Shaping a minibinder for an NlpC/P60 family protein

The starting design is a helical minibinder of 83 residues that rests its third and fourth helices against the target, an NlpC/P60 family protein from Bacillota. Every structure and outcome described here is computed, not measured.

Target: MDPKIAEITRKYIGIPYRNAGRDLTGLDCLGLAYLFYQDFGIKIPDGDGREYSSKWVYEDPERYLRGIQKVGREVSFHEIQPLDFVYFRIGHYISHGGIMVDEHQFIHVLQNTRVHLTPMNWIWRRRLVGVRRFA

Starting binder: SALREIIRALLRRGLLSDDDAREFERLFRRVSRLAADDNDDNDDERLYILSQMASILAQVVRKLPAAEARRVDRRFSREIDRL

Folding the sequences together gives this model.
Amino acid sequence: MDPKIAEITRKYIGIPYRNAGRDLTGLDCLGLAYLFYQDFGIKIPDGDGREYSSKWVYEDPERYLRGIQKVGREVSFHEIQPLDFVYFRIGHYISHGGIMVDEHQFIHVLQNTRVHLTPMNWIWRRRLVGVRRFA
Amino acid sequence: SALREIIRALLRRGLLSDDDAREFERLFRRVSRLAADDNDDNDDERLYILSQMASILAQVVRKLPAAEARRVDRRFSREIDRL
């Protein structure tokens, strides 16, 4: 793992999930991505500026996708590299995202979890919808 | 189940602490109950639980020879398709 990525990763590990959370006391997947990339000088949208419930993806499943498509470019699954944003379908109704911290794992947070590292294994790869590169 | 047998074998070999083994078994019981209930609203909770179980295994897998690590990951992946 790149030393700077490792340092920034340690900053966010263990922060609890909070819907619409945007600080070090609580984050959701969008808040984590916004702050994580900001520490690398990469500015991504902080959502669409509208309030959202914990069930937002069920109500408007394309809202998540529309937000992340406004910046950067889509890359193929074979081109995944550190700092790429990976996004997933969870069941039929939840979209989720994380940031690759090396060739094998990403940092993310799910409801009722804390920020943690997860391998891009079979569980997650089968749910992988796409990859964005913001740099 | 094959997942519980994997964990117990790792525990016997001293590769997994008692606390981590107990947490894995607690998570396994919880995800098994959710899978049996088969409710659409359970998908997020099931994946959350599987993510925690994967985190426990990742700590142990880093201690294993590469071939054994791959075998453990493959068995874990296969078993979670059933949950």

On the binder's third helix, Leu47 lies against the target's Ile90, Trp124 and Arg127, and Ser51 hydrogen-bonds to the target's His116. The fourth helix covers the target's Trp122 and Ile123, and its Asp81 forms a salt bridge with the target's Arg126. Each step changes the template, meaning the best binder so far, and is judged against it.

Q: The binder's Ser55 only grazes the target's His116. Is asparagine in place of Ser55 predicted to hold the target more firmly?

A: Yes, more firmly, and this becomes the template. Asn55 rests on the target's Pro119, and the binder's Ser51 now meets the target's Trp124. The longer side chain probably reaches surface that serine cannot.

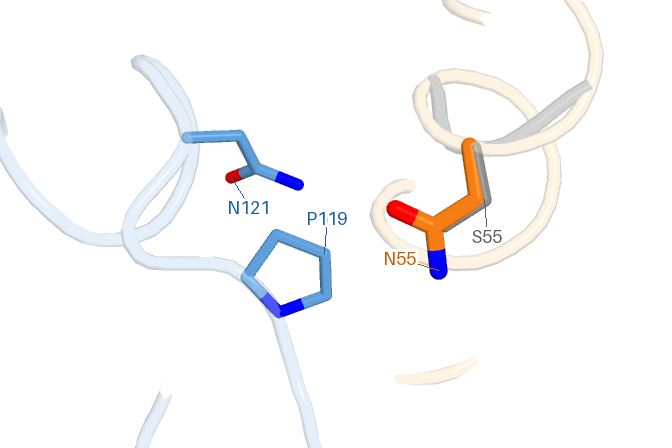
Asparagine (orange) in place of Ser55 (gray, overlaid on the new pose), with the target's Pro119 and Asn121 (blue). These views use one predicted model apiece and draw its polar contacts as dashes; some don't hold up in repeat predictions, and the text doesn't count them.

Q: The binder's Asp40 brushes the target's Tyr58, Asp43 touches its Ile90, and Leu47 its Ile90, Trp124 and Arg127. Would valine in place of Asp40, phenylalanine in place of Asp43 and alanine in place of Leu47 be expected to raise or lower binding?

A: Lower it greatly, so the template stays. No reliable pose emerges. Alanine may leave a hydrophobic patch uncovered, but no single change can be blamed.

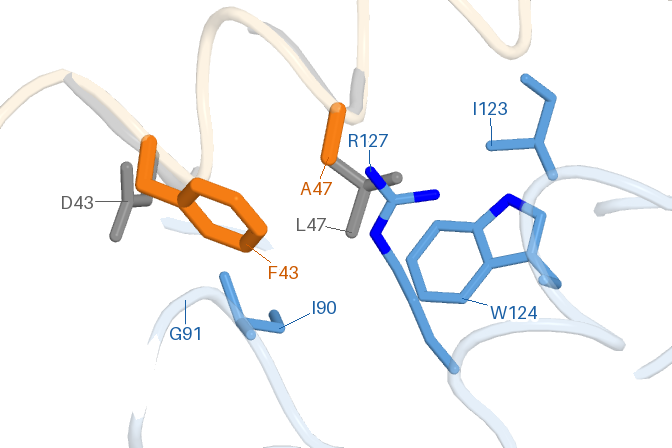
Alanine in place of Leu47 and phenylalanine in place of Asp43, overlaid on the template's pose near the target's Ile90, Trp124 and Arg127.

Q: Is histidine in place of Asp43, which touches the target's Ile90, a predicted improvement or a regression?

A: Neither; it performs on par and is not kept. His43 only skims the target's Ile90, suggesting that this contact matters little.

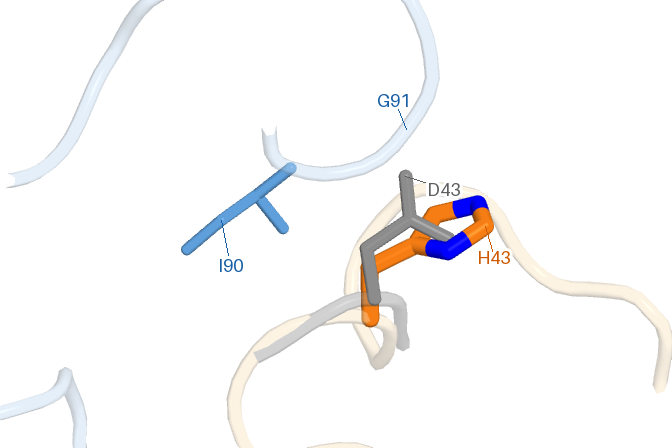
Histidine in place of Asp43, beside the target's Ile90 and Gly91.

Q: The binder's Ser77 lies against the target's Trp122. Weaker or stronger in prediction: the binder with arginine in place of Ser77?

A: Much stronger, and it becomes the template. Arg77 meets the same tryptophan, while several contacts elsewhere disappear, including the salt bridge from the binder's Asp41 to the target's Lys55. The contacts alone do not explain the gain, though arginine's length and positive charge may suit the aromatic ring.

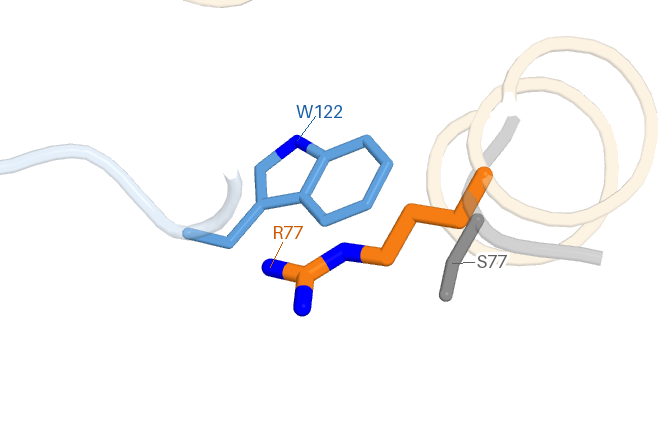
Arginine in place of Ser77, beside the target's Trp122.

Q: The binder's Asp44 touches the target's Leu110 and Gln111, hydrogen-bonding to the latter's backbone. Is glutamate in place of Asp44 predicted to be harmful or helpful?

A: Neither, apparently, and the template stays. Glu44 keeps these contacts and also reaches the target's Ile90, which seems insufficient to matter.

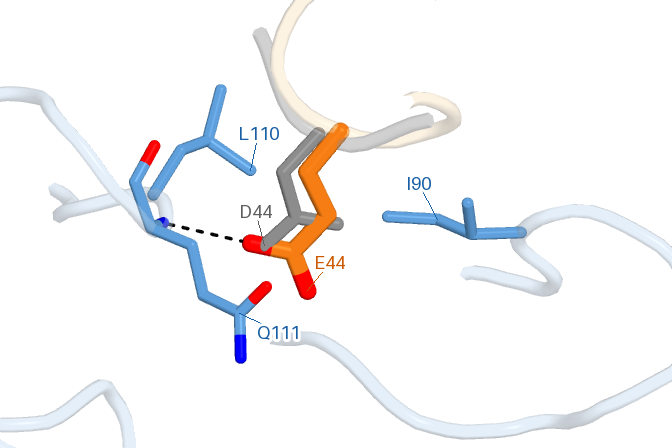
Glutamate in place of Asp44, with the target's Ile90, Leu110 and Gln111.

Q: Asp44 still meets the target's Leu110 and Gln111, and Leu47 its Ile90, Trp124 and Arg127. Would glutamate in place of Asp44 plus valine in place of Leu47 give a better predicted binder?

A: Yes, a better binder, and both changes are kept. Val47 retains the target's Trp124 and Arg127, leaving Ile90 to the binder's Glu44. The binder's Asp41 gains a hydrogen bond to the target's Tyr58, and its Leu50 meets the target's Ile123. Since glutamate alone is neutral, valine seems decisive, by itself or in partnership, perhaps because a smaller side chain lets the helix settle.

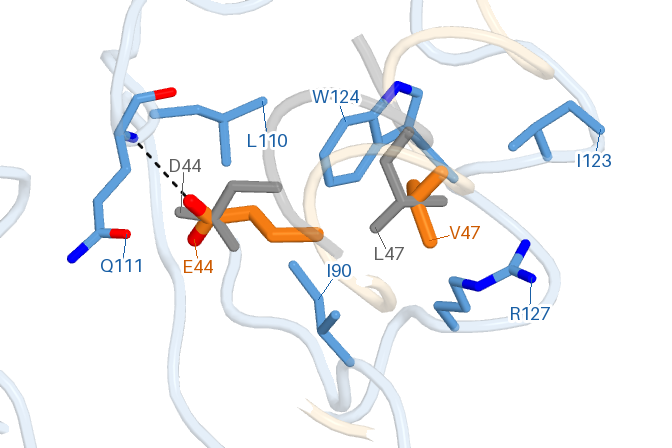
Valine in place of Leu47 and glutamate in place of Asp44, with the target's Ile90, Leu110, Trp124 and Arg127.

Q: The binder's Asp41 hydrogen-bonds to the target's Tyr58. Does glutamate in place of Asp41 leave the modelled target more firmly bound?

A: No, just as firmly, so aspartate stays. Glu41 leans on the target's Tyr58 and forms a salt bridge with its Lys55, possibly an even trade for the hydrogen bond.

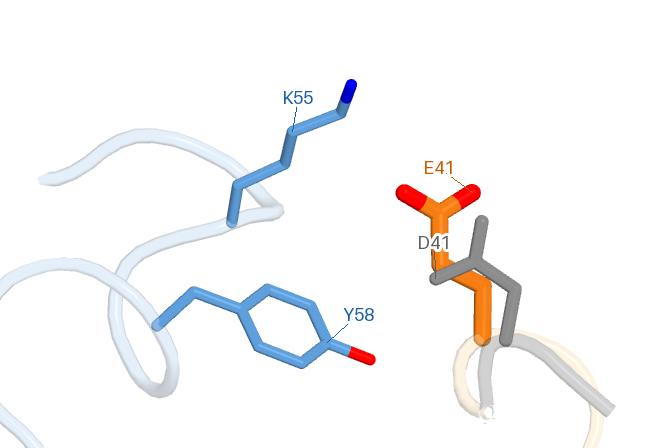
Glutamate in place of Asp41, with the target's Lys55 and Tyr58.

Q: The binder's Asp40 grazes the target's Tyr58 and His92, Val60 has no lasting contact, and Ile80 touches the target's Trp122. Would proline in place of Asp40, alanine in place of Val60 and methionine in place of Ile80 be expected to raise or lower binding?

A: Raise it, most likely, and all three enter the template. Pro40 hardly touches the target, and Ala60 stays clear. Met80 lies on the target's Trp122, now joined by the binder's Ala54. Flexible methionine may fit the ring better, but the credit cannot be divided.

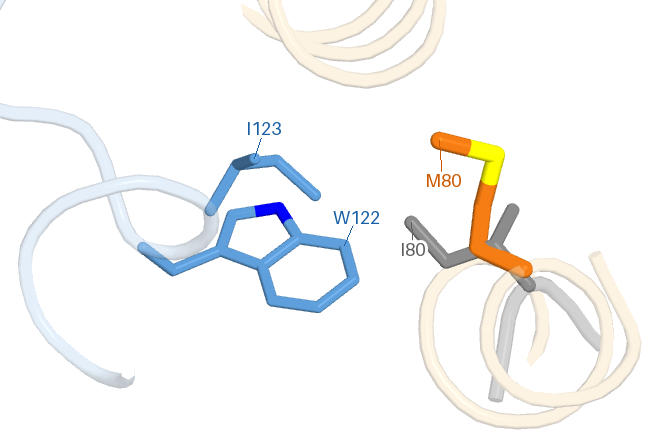
Methionine in place of Ile80, with the target's Trp122 and Ile123.

Q: Is arginine in place of Ala54, which sits against the target's Trp122, a predicted improvement or a regression?

A: A large regression, and it is dropped. Arg54 touches the target's Trp122 and Ile123, but the binder's Leu50 and Ser51 lose Ile123, and Ser51 loses a hydrogen bond to the target's Asn121. The bulky side chain probably props the surfaces apart.

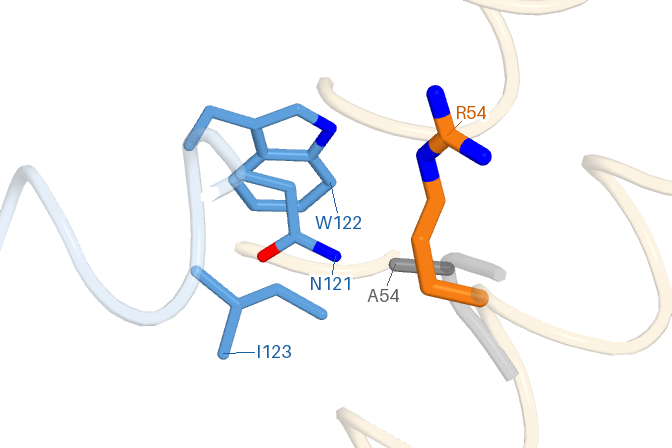
Arginine in place of Ala54, with the target's Asn121, Trp122 and Ile123.

Q: In this template, Asp41 bonds with the target's Lys55 and Tyr58, while Glu44 touches its Ile90 and Leu110 and bonds to its Gln111 backbone. Weaker or stronger in prediction: phenylalanine in place of Asp41 with arginine in place of Glu44?

A: Weaker, so neither is kept. Phe41 lies against both former partners and hydrogen-bonds to the target's Tyr58 through its own backbone, but cannot form the salt bridge. Arg44 keeps the packing without the bond to the target's Gln111. Either polar loss could be responsible.

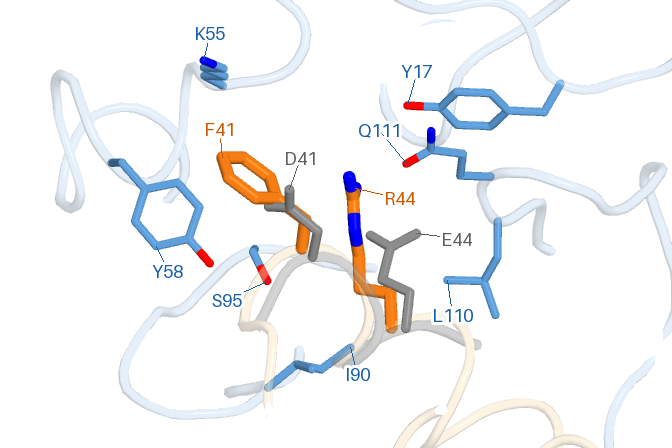
Arginine in place of Glu44 and phenylalanine in place of Asp41, with the target's Lys55, Tyr58, Leu110 and Gln111.

Q: The binder's Asp43 now just brushes the target's Ile90 and Gly91. Is tryptophan in place of Asp43 predicted to be harmful or helpful?

A: Neither, apparently, and the template stands. Trp43 spreads across the target's Ile90, Gly91, His92 and Tyr93, so covering this edge seems to earn little.

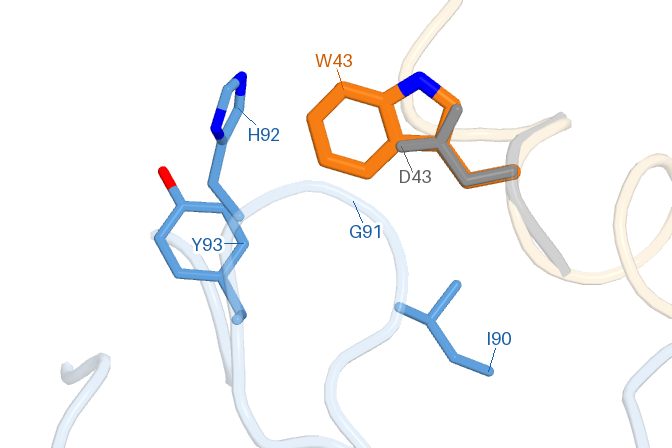
Tryptophan in place of Asp43, along the target's Ile90 to Tyr93.

Q: Asp43 still skims that edge, while the binder's Asn55 touches the target's Pro119 and hydrogen-bonds to its Asn121. Would methionine in place of both Asp43 and Asn55 give a better predicted binder?

A: No, an equivalent one, which is set aside. Met43 rests on the target's Ile90 and Gly91, and Met55 keeps its Pro119. The hydrogen bonds to the target's Asn121 and the salt bridge to its Lys55 vanish, so added packing may offset lost polar contacts.

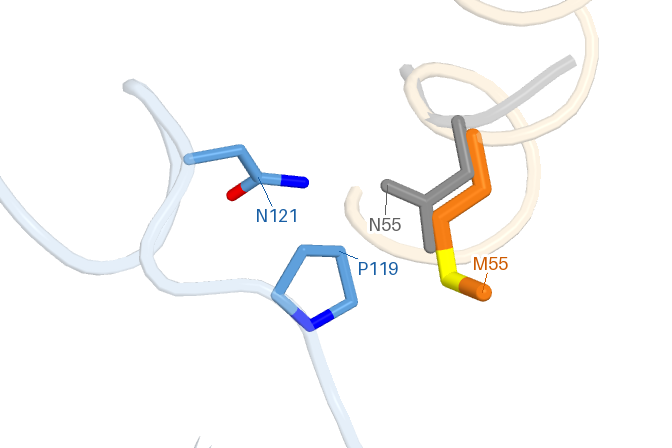
Methionine in place of Asn55, with the target's Pro119 and Asn121.

Q: The binder's Leu16 sits in a loop with no lasting target contact. Does valine in place of Leu16 leave the modelled target more firmly bound?

A: No, just as firmly, and leucine stays. Val16 is also away from the interface, which probably explains the indifference.

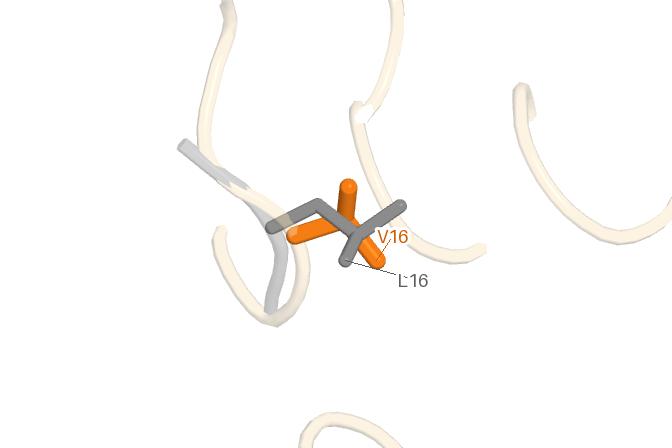
Valine in place of Leu16, with no target residue near enough to draw.

Q: The binder's Leu50 touches the target's Ile123, and Phe76 and Arg77 touch its Trp122. Would glutamate in place of Leu50, tryptophan in place of Phe76 and glycine in place of Arg77 be expected to raise or lower binding?

A: Lower it greatly, and none is kept. Glu50 still meets the target's Ile123 and adds a salt bridge to its Arg127. However, Trp76 and the binder's Ala54 lose the target's Trp122, and Gly77 scarcely reaches it. Uncovering that ring is a plausible cause, though glycine can also destabilize a helix and the changes are not tested separately.

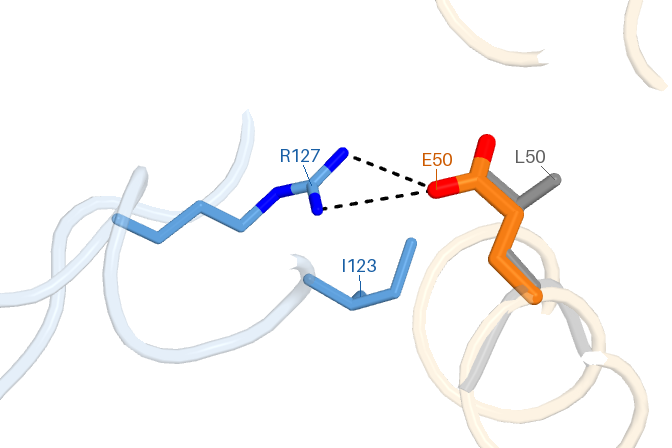
Glutamate in place of Leu50, with the target's Ile123 and Arg127.

Q: Is glutamate in place of Asp81, the salt-bridge partner of the target's Arg126, a predicted improvement or a regression?

A: Neither, so aspartate stays. Glu81 makes the same bridge, suggesting that either length serves.

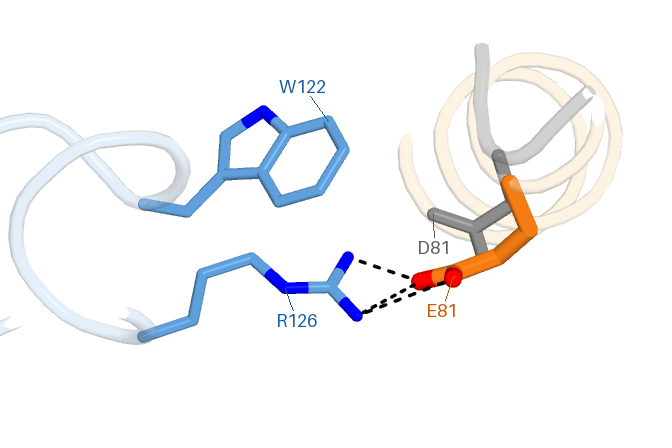
Glutamate in place of Asp81, with the target's Trp122 and Arg126.

Q: The binder's Glu44 touches the target's Ile90 and Leu110 and bonds to its Gln111 backbone. Weaker or stronger in prediction: glutamine in place of Glu44?

A: Neither, and the template stands. Gln44 preserves all these contacts, so the negative charge appears dispensable.

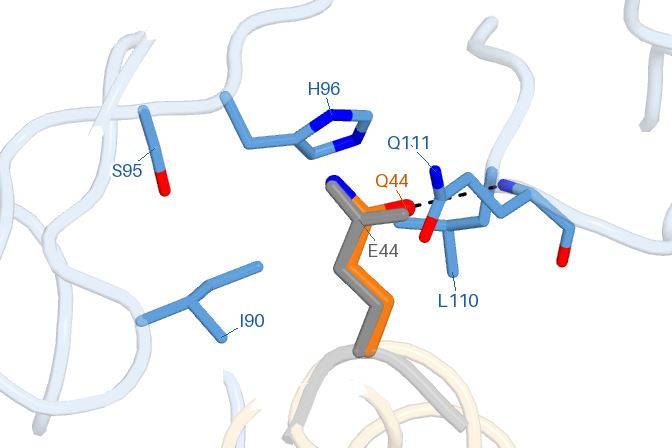
Glutamine in place of Glu44, with the target's Ile90, Leu110 and Gln111.

The best design overall carries Pro40, Glu44, Val47, Asn55, Ala60, Arg77 and Met80. It is predicted to bind far better than the start, with a confidently modelled interface.

Final binder: SALREIIRALLRRGLLSDDDAREFERLFRRVSRLAADDNPDNDEERVYILSQMANILAQAVRKLPAAEARRVDRRFRREMDRL

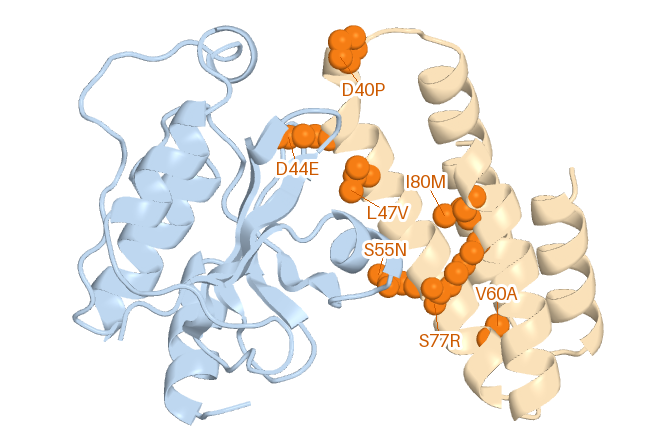
The final complex, with the target pale blue, the binder pale orange and side chains that differ from the start as orange spheres.

The predictions favor a binder that surrounds the target's Trp122, using arginine at position 77 alongside Phe76, Met80 and a small residue at 54. Along the third helix, they favor compact valine at 47 against the target's Trp124 and Arg127, and a side chain at 55 long enough to reach the target's Pro119. The binder's Tyr48, Leo50 and Ser51 complete this face, meeting the target's Leu110, Ile123 and Asn121 respectively.

Around that core, either acid serves at binder position 41, near the target's Lys55 and Tyr58, and at 81, opposite its Arg126. Position 44 accepts glutamate or glutamine, both hydrogen-bonding to the target's Gln111 backbone, while extra bulk at 43 brings no predicted gain. The predictions argue against crowding position 54, and against combinations that uncover the target's Trp122 or remove the polar contacts at binder positions 41 and 44 together.